# Swapping side chains on a nanobody against Ribosome production factor 1

The target is the Brix domain of Ribosome production factor 1 from Xenopus laevis. The site is a surface of β-strands with neighbouring loops and helical residues.

Target sequence: PKILITTSDRPRGRSVRFTEQLSSIIPNSDVYYRRGLALKKIIPQCVSRDYTDLLVINEDRKVPNGLVLCHLPDGPTAHFKISNVRLRKEMKRKGKEPTEHKPEVILNNFTTRLGHSIGRMFASLYPHDPHFVGRQVATFHNQRDYIFFRYHRYLFKSEKKVGIQELGPRFTLKLRSLQKGTFD

Starting nanobody: QLQLVESGGGLVQPGGSLRLSCAASGFTGNALLNAWVRQPHGKGLEYIAQILDYSSYTYYSDSVKGRFTISRDNAKNTLYLQMNSLKPEDTAMYYCAKSEMKGDELHFYKGQGTQVTVSS

Backbone model:
């Protein structure tokens, strides 16, 4: 997959940092700041450049508050509310930055018909060939109406001991709508 | 108590086959991350195969691709590794690894291992 990540027109610093950190943990993703250009005008350009998906990070009151995931060229499109964003420096346990290794992806508790649809949309953001040596894992945990995203690295420290370190960013999503087209 | 127990290892000639099993107990959900890792004597761990819960998606390292097959039986809470066309370089201690989400926290577990020796 090839992912374009963009924002609202004039994102503030926290939304910019979140967007760039999100791009660093989604392989083959590019950040583009649209500066007033309408999303409907961006989509044909994305399709012509072989982008498979478009992510839009919206903000309210200077913080990220929404995420739109649009599968190209013809949808589907899911709209989420974002809450509980924590950037890498806000992680309780300081660790090394994520590497460029492709992560393993875990989708937990996406068991309903809608859950399967949403889970497939998240899974399709990631390549099918993770780099095991990177030991990096992106997790999407579905609990009731909320999806909790985490990003970790794990290490086998000894034959009996497994260490786990949260790298970040982390955030929570709540599905607001799912539509079969783009921005109709 | 969460527990992973590997079995099925042993001595086999090159070209032979073995089927490893990993019995899991105490886990409360479907397997999220199910993996086989191996450690040749005196060397580091190598991740060799993974199966994801939601899509039956499987993943293999280049060293075993085409020869090994990972599978699972959720009713028996068991992970399998079918190893065909075994080579001396496959000699290692084999561990299963499994993750589980407890709330929003990821926990990762590994068994004690089962030895596979490929020698003529």
């Amino acid at each position: 997959p090839k992912i374009l990540i963009t924002t609202s027109d004039r994102p503030r610093g926290r939304s910019v940092r979140f967007t760039e950190q999100l791009s660093s943990i989604i392989p083959n993703s590019d950040v583009y700041y649209r500066r007033g250009l309408a999303l409907k005008k961006i989509i044909p350009q994305c399709v012509s450049r072989d982008y498979t998906d478009l992510l839009v990070i919206n903000e309210d009151r200077k913080v990220p508050n929404g995420l739109v995931l649009c599968h190209l060229p013809d949808g589907p499109t899911a709209h989420f509310k974002i809450s509980n964003v924590r950037l890498r420096k806000e992680m309780k346990r300081k660790g090394k930055e994520p590497t460029e290794h492709k992560p393993e992806v875990i989708l937990n508790n996406f068991t309903t018909r809608l859950g399967h649809s949403i889970g497939r949309m998240f899974a399709s953001l990631y390549p099918h060939d993770p780099h095991f040596v990177g030991r990096q894992v992106a997790t999407f945990h579905n609990q009731r109406d909320y999806i909790f995203f985490r990003y970790h690295r794990y290490l086998f420290k000894s034959e009996k001991k497994v260490g786990i370190q949260e790298l970040g960013p982390r955030f929570t999503l709540k599905l607001r709508s799912l539509q079969k087209g783009t921005f109709d | 108590q969460l527990q992973l127990v590997e079995s099925g290892g042993g001595l086999v000639q090159p070209g032979g086959s073995l089927r490893l099993s990993c019995a899991a107990s105490g886990f409360t959900g479907n397997a999220l991350l199910n993996a086989w890792v191996r450690q040749p004597h005196g060397k580091g761990l190598e991740y060799i195969a993974q199966i994801l819960d939601y899509s039956s998606y499987t993943y293999y390292s280049d060293s075993v691709k085409g020869r090994f097959t990972i599978s699972r039986d959720n009713a028996k809470n068991t992970l399998y590794l079918q190893m065909n066309s075994l080579k001396p370089e496959d000699t290692a201690m084999y561990y299963c690894a499994k993750s589980e989400m407890k709330g929003d926290e990821l926990h990762f577990y590994k068994g004690q291992g089962t030895q596979v020796t490929v020698s003529s």

All structures and binding effects described here are computed; none is measured. Numbering runs sequentially along each chain and follows no antibody scheme. Each mutant is built from, and compared with, the reference: the best design so far, initially the starting nanobody. Swaps are always in the binder.

## Mutant 1

What follows from Y to V at position 59 and F to Q at position 108?

Prediction: The pair is damaging. Binder Y59 rests on target P130 and F132, and binder F108 on target Y154, F156 and V162. The mutant has no reliable pose, perhaps because both rings are gone.

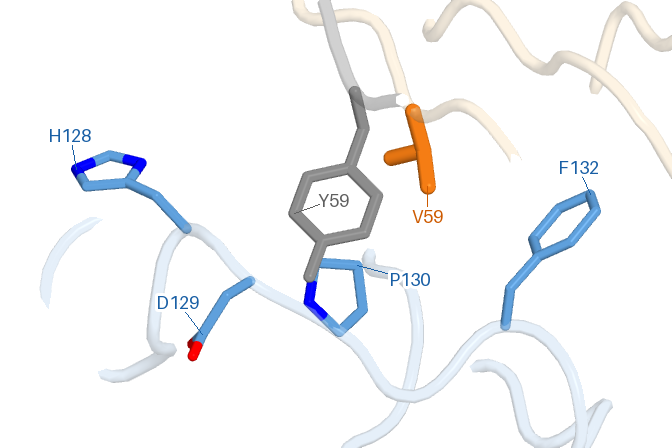
Y to V at position 59, old side chain gray and new orange, with target H128, P130 and F132 in blue. Dashes in these pictures mark polar contacts in a single prediction; only those that persist from model to model count as bonds in the text.

## Mutant 2

How do Q to Y at position 50 and Y to I at position 54 fare?

Prediction: They are tolerated, ranking about level, and the reference stays. Binder Y50 adds hydrogen bonds to the backbone of target V105 and I106, while binder I54 keeps target L107 and reaches G119 and R120. Contacts lost by binder L32 and V37 may offset these gains.

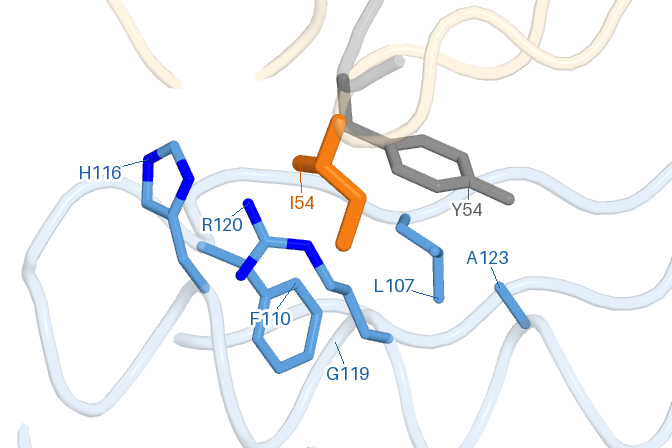
Y to I at position 54, with target L107, G119 and R120.

## Mutant 3

What about M to F at position 101, G to D at position 103 and D to G at position 104?

Prediction: These are damaging, and no dependable pose emerges. In the reference, binder M101 touches target H141, and binder G103 has no steady partner. Losing binder D104's salt bridges to target R150 and R170 is a plausible cause.

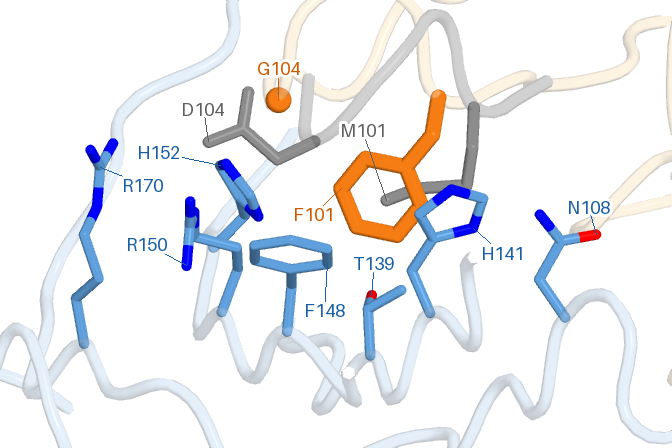
M to F at position 101 and D to G at position 104, with target H141, R150 and R170.

## Mutant 4

What if M to F at position 101 comes with L to I at position 106?

Prediction: This mutant is strongly advantageous and becomes the reference. Binder F101 extends from target H141 to F148 and R150, where a ring can suit both aromatic neighbours and arginine's flat end. Binder I106 retains target H152 and I164 and adds T139 and R150. The pose also shifts, and neither swap can claim sole credit.

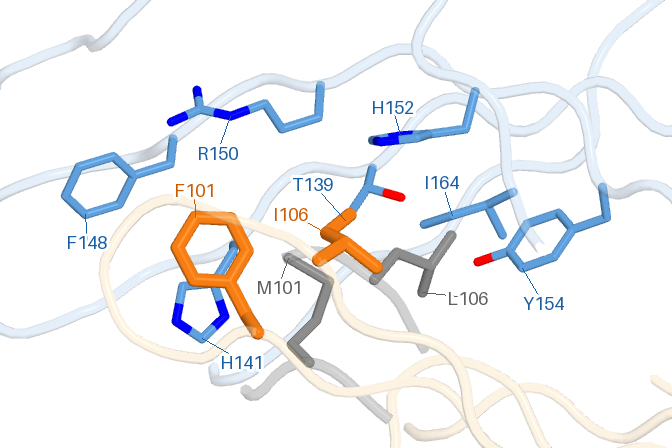
L to I at position 106 and M to F at position 101, with target T139, H141, F148 and R150.

## Mutant 5

What comes of L to A at position 32, E to Q at position 105 and F to M at position 108?

Prediction: The combination is severely damaging. In a shifted pose, the small A32 loses target I106 and T139, neutral Q105 loses a salt bridge to target R170, and binder M108 loses target G163 and I164. Any of these could contribute.

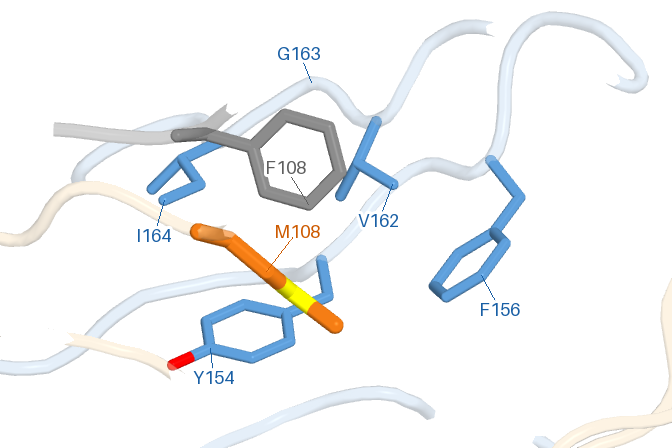
F to M at position 108, with target Y154, F156 and V162.

## Mutant 6

How do Y to H at position 57, S to T at position 99 and F to H at position 101 compare?

Prediction: They are highly damaging, leaving the pose uncertain. The reference residues respectively touch target P130, hydrogen-bond to target Y154 and cover the patch around target F148. Smaller, more polar histidines may replace those rings poorly.

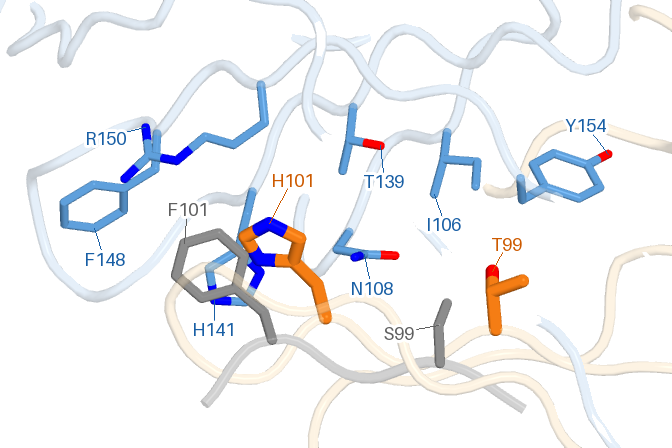
F to H at position 101 and S to T at position 99, with target H141, F148 and Y154.

## Mutant 7

What happens with F to T at position 101 and F to V at position 108?

Prediction: The swaps are severely damaging. No trustworthy pose results, but the shorter side chains probably cannot span the patches around target F148 and Y154 that the rings cover.

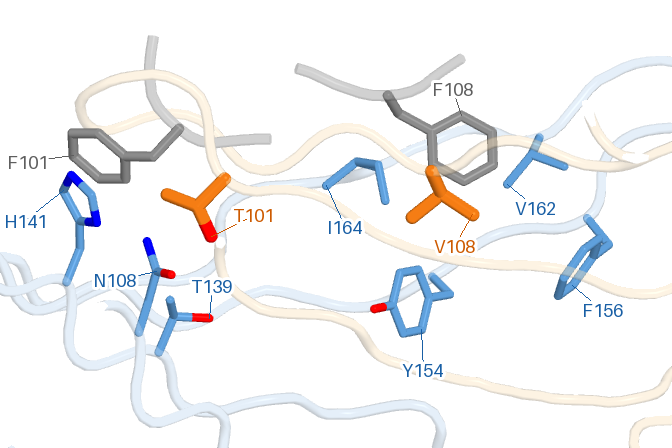
F to V at position 108 and F to T at position 101, with target H141, Y154 and F156.

## Mutant 8

What about L to I at position 52, Y to R at position 57 and F to I at position 108?

Prediction: The set is strongly advantageous, and all three enter the reference. Binder R57 keeps target P130 while adding a salt bridge to target E104 and a hydrogen bond to the target H128 backbone. Binder I52 touches target E104 as well as I106. Binder I108 holds the ring's patch except for target F156. The new charge pairing may help, though it is not tested alone.

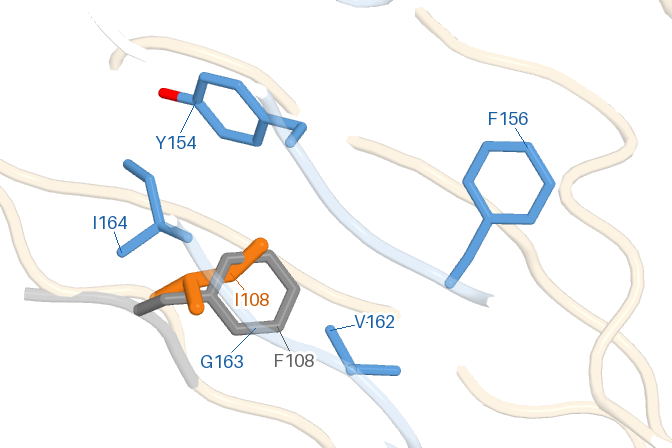
F to I at position 108, with target Y154, V162 and I164.

## Mutant 9

What do A to P at position 31 and N to M at position 34 change?

Prediction: They are tolerated, with little net effect, and are not kept. Neither original residue has a steady partner. Binder P31 gains a backbone hydrogen bond to target N108, and binder M34 finds no lasting contact. Elsewhere, binder R57 loses target H128 and P130.

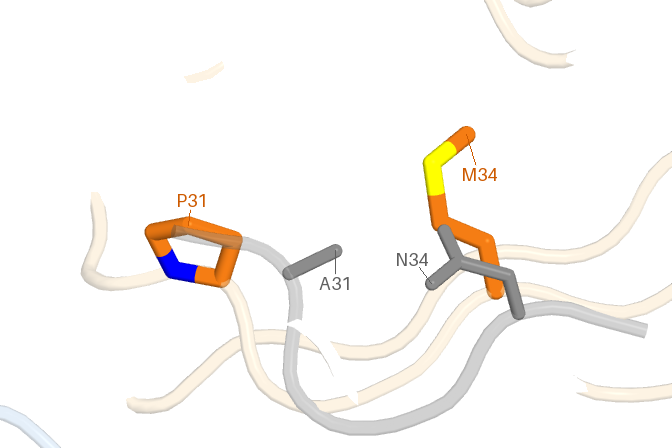
A to P at position 31 and N to M at position 34, with no target residue near enough to draw.

## Mutant 10

How do S to I at position 99, F to T at position 101 and E to D at position 105 fare?

Prediction: Together they are very damaging, with no reliable pose. The swaps remove the hydroxyl bonded to target Y154, remove the ring against target F148 and shorten the acid paired with target R170.

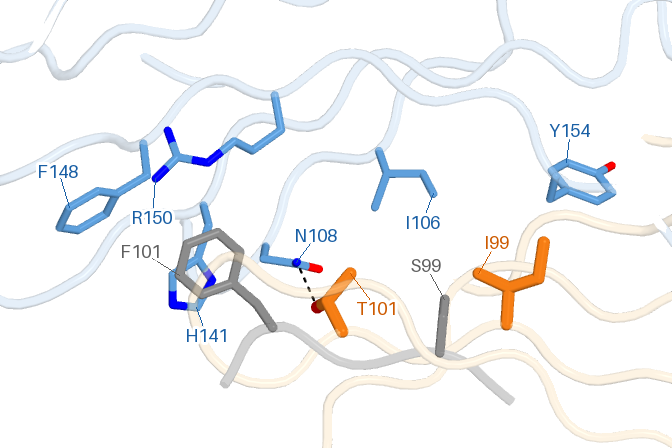
F to T at position 101 and S to I at position 99, with target F148, R150 and Y154.

## Mutant 11

What follows from S to G at position 55 and I to L at position 108?

Prediction: This pair is damaging. Glycine gives up a marginal contact with target E104, and leucine trades target I164 for F156. Binder Y54 also loses target I106 and L107, so the cost may be indirect.

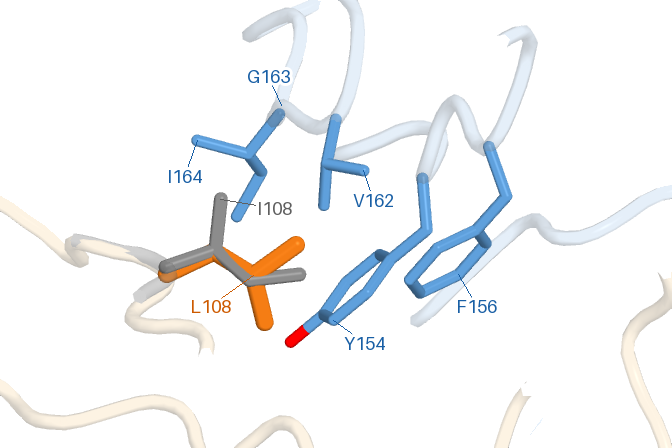
I to L at position 108, with target F156 and I164.

## Mutant 12

What about E to Y at position 100 and K to L at position 102?

Prediction: The mutant is advantageous and becomes the reference. Neither position steadily touches the target before or after, and binder D104 loses its salt bridge to target R150. The contacts do not explain the gain.

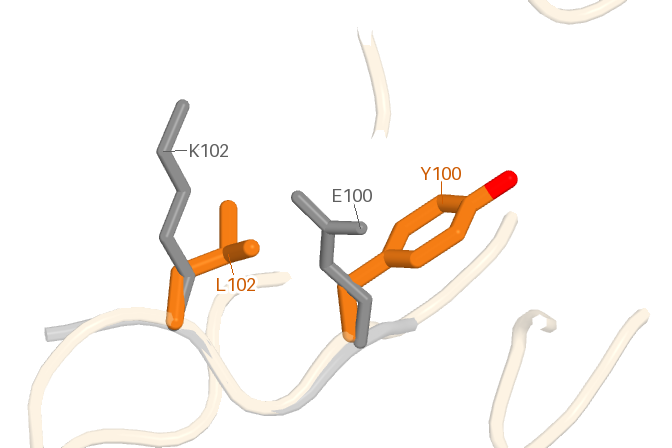
E to Y at position 100 and K to L at position 102, with no target residue near enough to draw.

## Mutant 13

What comes of D to T at position 53, D to E at position 104 and I to L at position 108?

Prediction: These are tolerated, ranking about the same, so the reference stands. Position 53 still lacks a steady partner. Binder E104 keeps a backbone hydrogen bond to target R150 but exchanges the target R170 salt bridge for contact with target F148. Binder L108 matches isoleucine's contacts, which now include target F156.

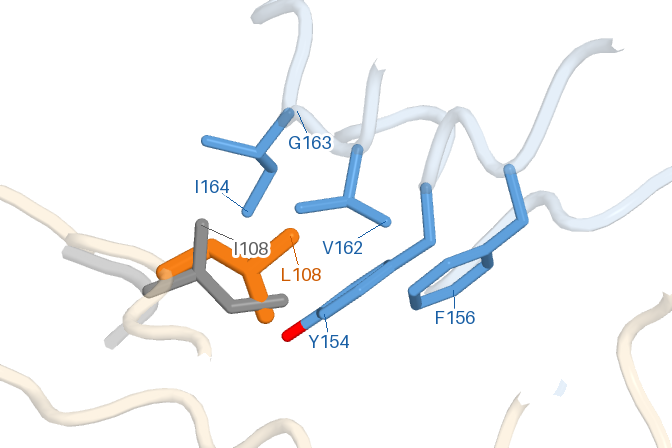
I to L at position 108, with target Y154, F156 and I164.

## Mutant 14

What happens with I to R at position 52 and I to E at position 108?

Prediction: The result is severely damaging, and the pose is unresolved. The isoleucines lie against target E104 and I106 and the largely nonpolar patch around target V162, respectively. Burying charge against those nonpolar side chains is probably costly.

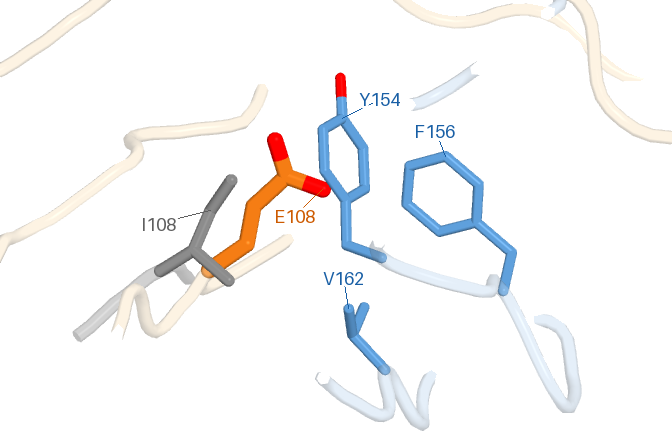
I to E at position 108, the old binder overlaid on the new pose, with target Y154, F156 and V162.

## Mutant 15

How do N to E at position 30, Y to F at position 100 and I to L at position 108 compare?

Prediction: They are damaging. Position 30 stops grazing target N108, position 100 remains without steady contact, and binder L108 loses target V162. Binder R57 also loses its hydrogen bond to target H128, and these losses may outweigh new contacts from binder L33 and L45.

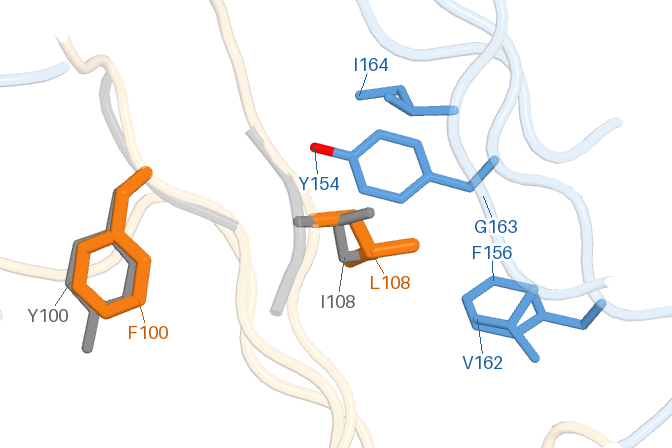
I to L at position 108 and Y to F at position 100, with target Y154, F156 and V162.

## Mutant 16

What do L to Y at position 33 and I to L at position 52 change?

Prediction: The swaps are damaging. Binder Y33 reaches beyond target Y154 to V137 and F156, and position 52 keeps its partners. However, binder I108 loses target F156, and binder R57 loses its salt bridge to target E104. The larger ring may be displacing useful contacts.

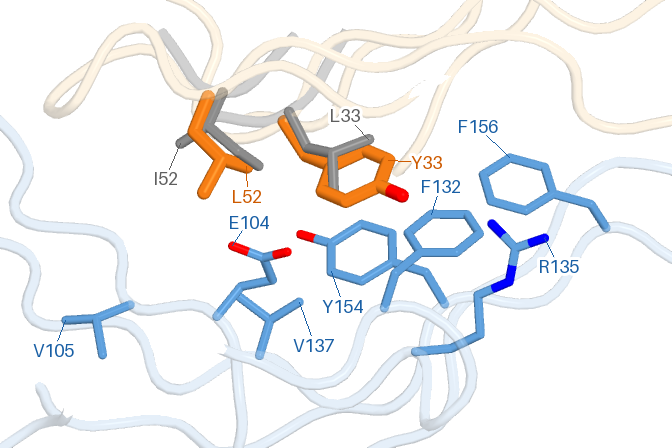
L to Y at position 33 and I to L at position 52, with target E104, V137, Y154 and F156.

## The resulting design

Mutant 12, which also carries the swaps of mutants 4 and 8, is the best overall. It is predicted to be strongly advantageous over the start, with a confidently modelled interface.

Final nanobody: QLQLVESGGGLVQPGGSLRLSCAASGFTGNALLNAWVRQPHGKGLEYIAQIIDYSSRTYYSDSVKGRFTISRDNAKNTLYLQMNSLKPEDTAMYYCAKSYFLGDEIHIYKGQGTQVTVSS

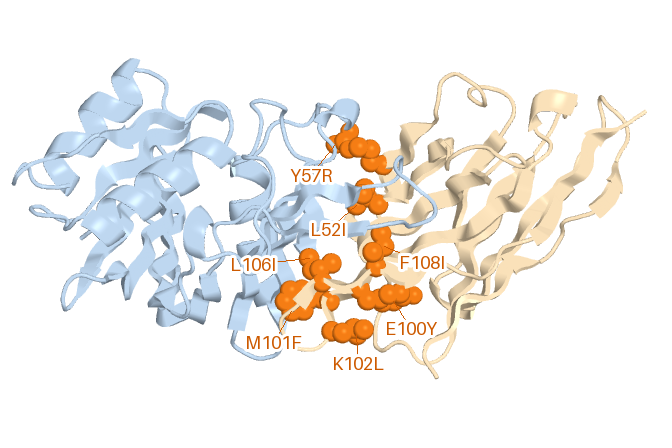
The final complex, target pale blue and binder pale orange, with side chains changed from the start as orange spheres.

## What this target wants

The predictions favor nonpolar coverage of the strands: binder F101 on target H141, F148 and R150; binder I106 on target T139, H152 and I164; and binder I108 on target Y154, F156 and V162. Binder L32, I52 and Y54 gather around target I106, and binder Y47 and Y59 meet target F132.

They also favor polar partners: binder R57 for target E104, binder S99 for target Y154, and binder D104 and E105 for target R170. Binder Y100 and L102 are favored together, for unclear reasons.

Because every mutant combines swaps, single-position lessons are inferences. The predictions argue against smaller polar residues at binder position 101 and against polar or charged ones at 108, where mutants carrying leucine are at best tolerated. They also discourage adding contacts at the expense of those made by binder R57.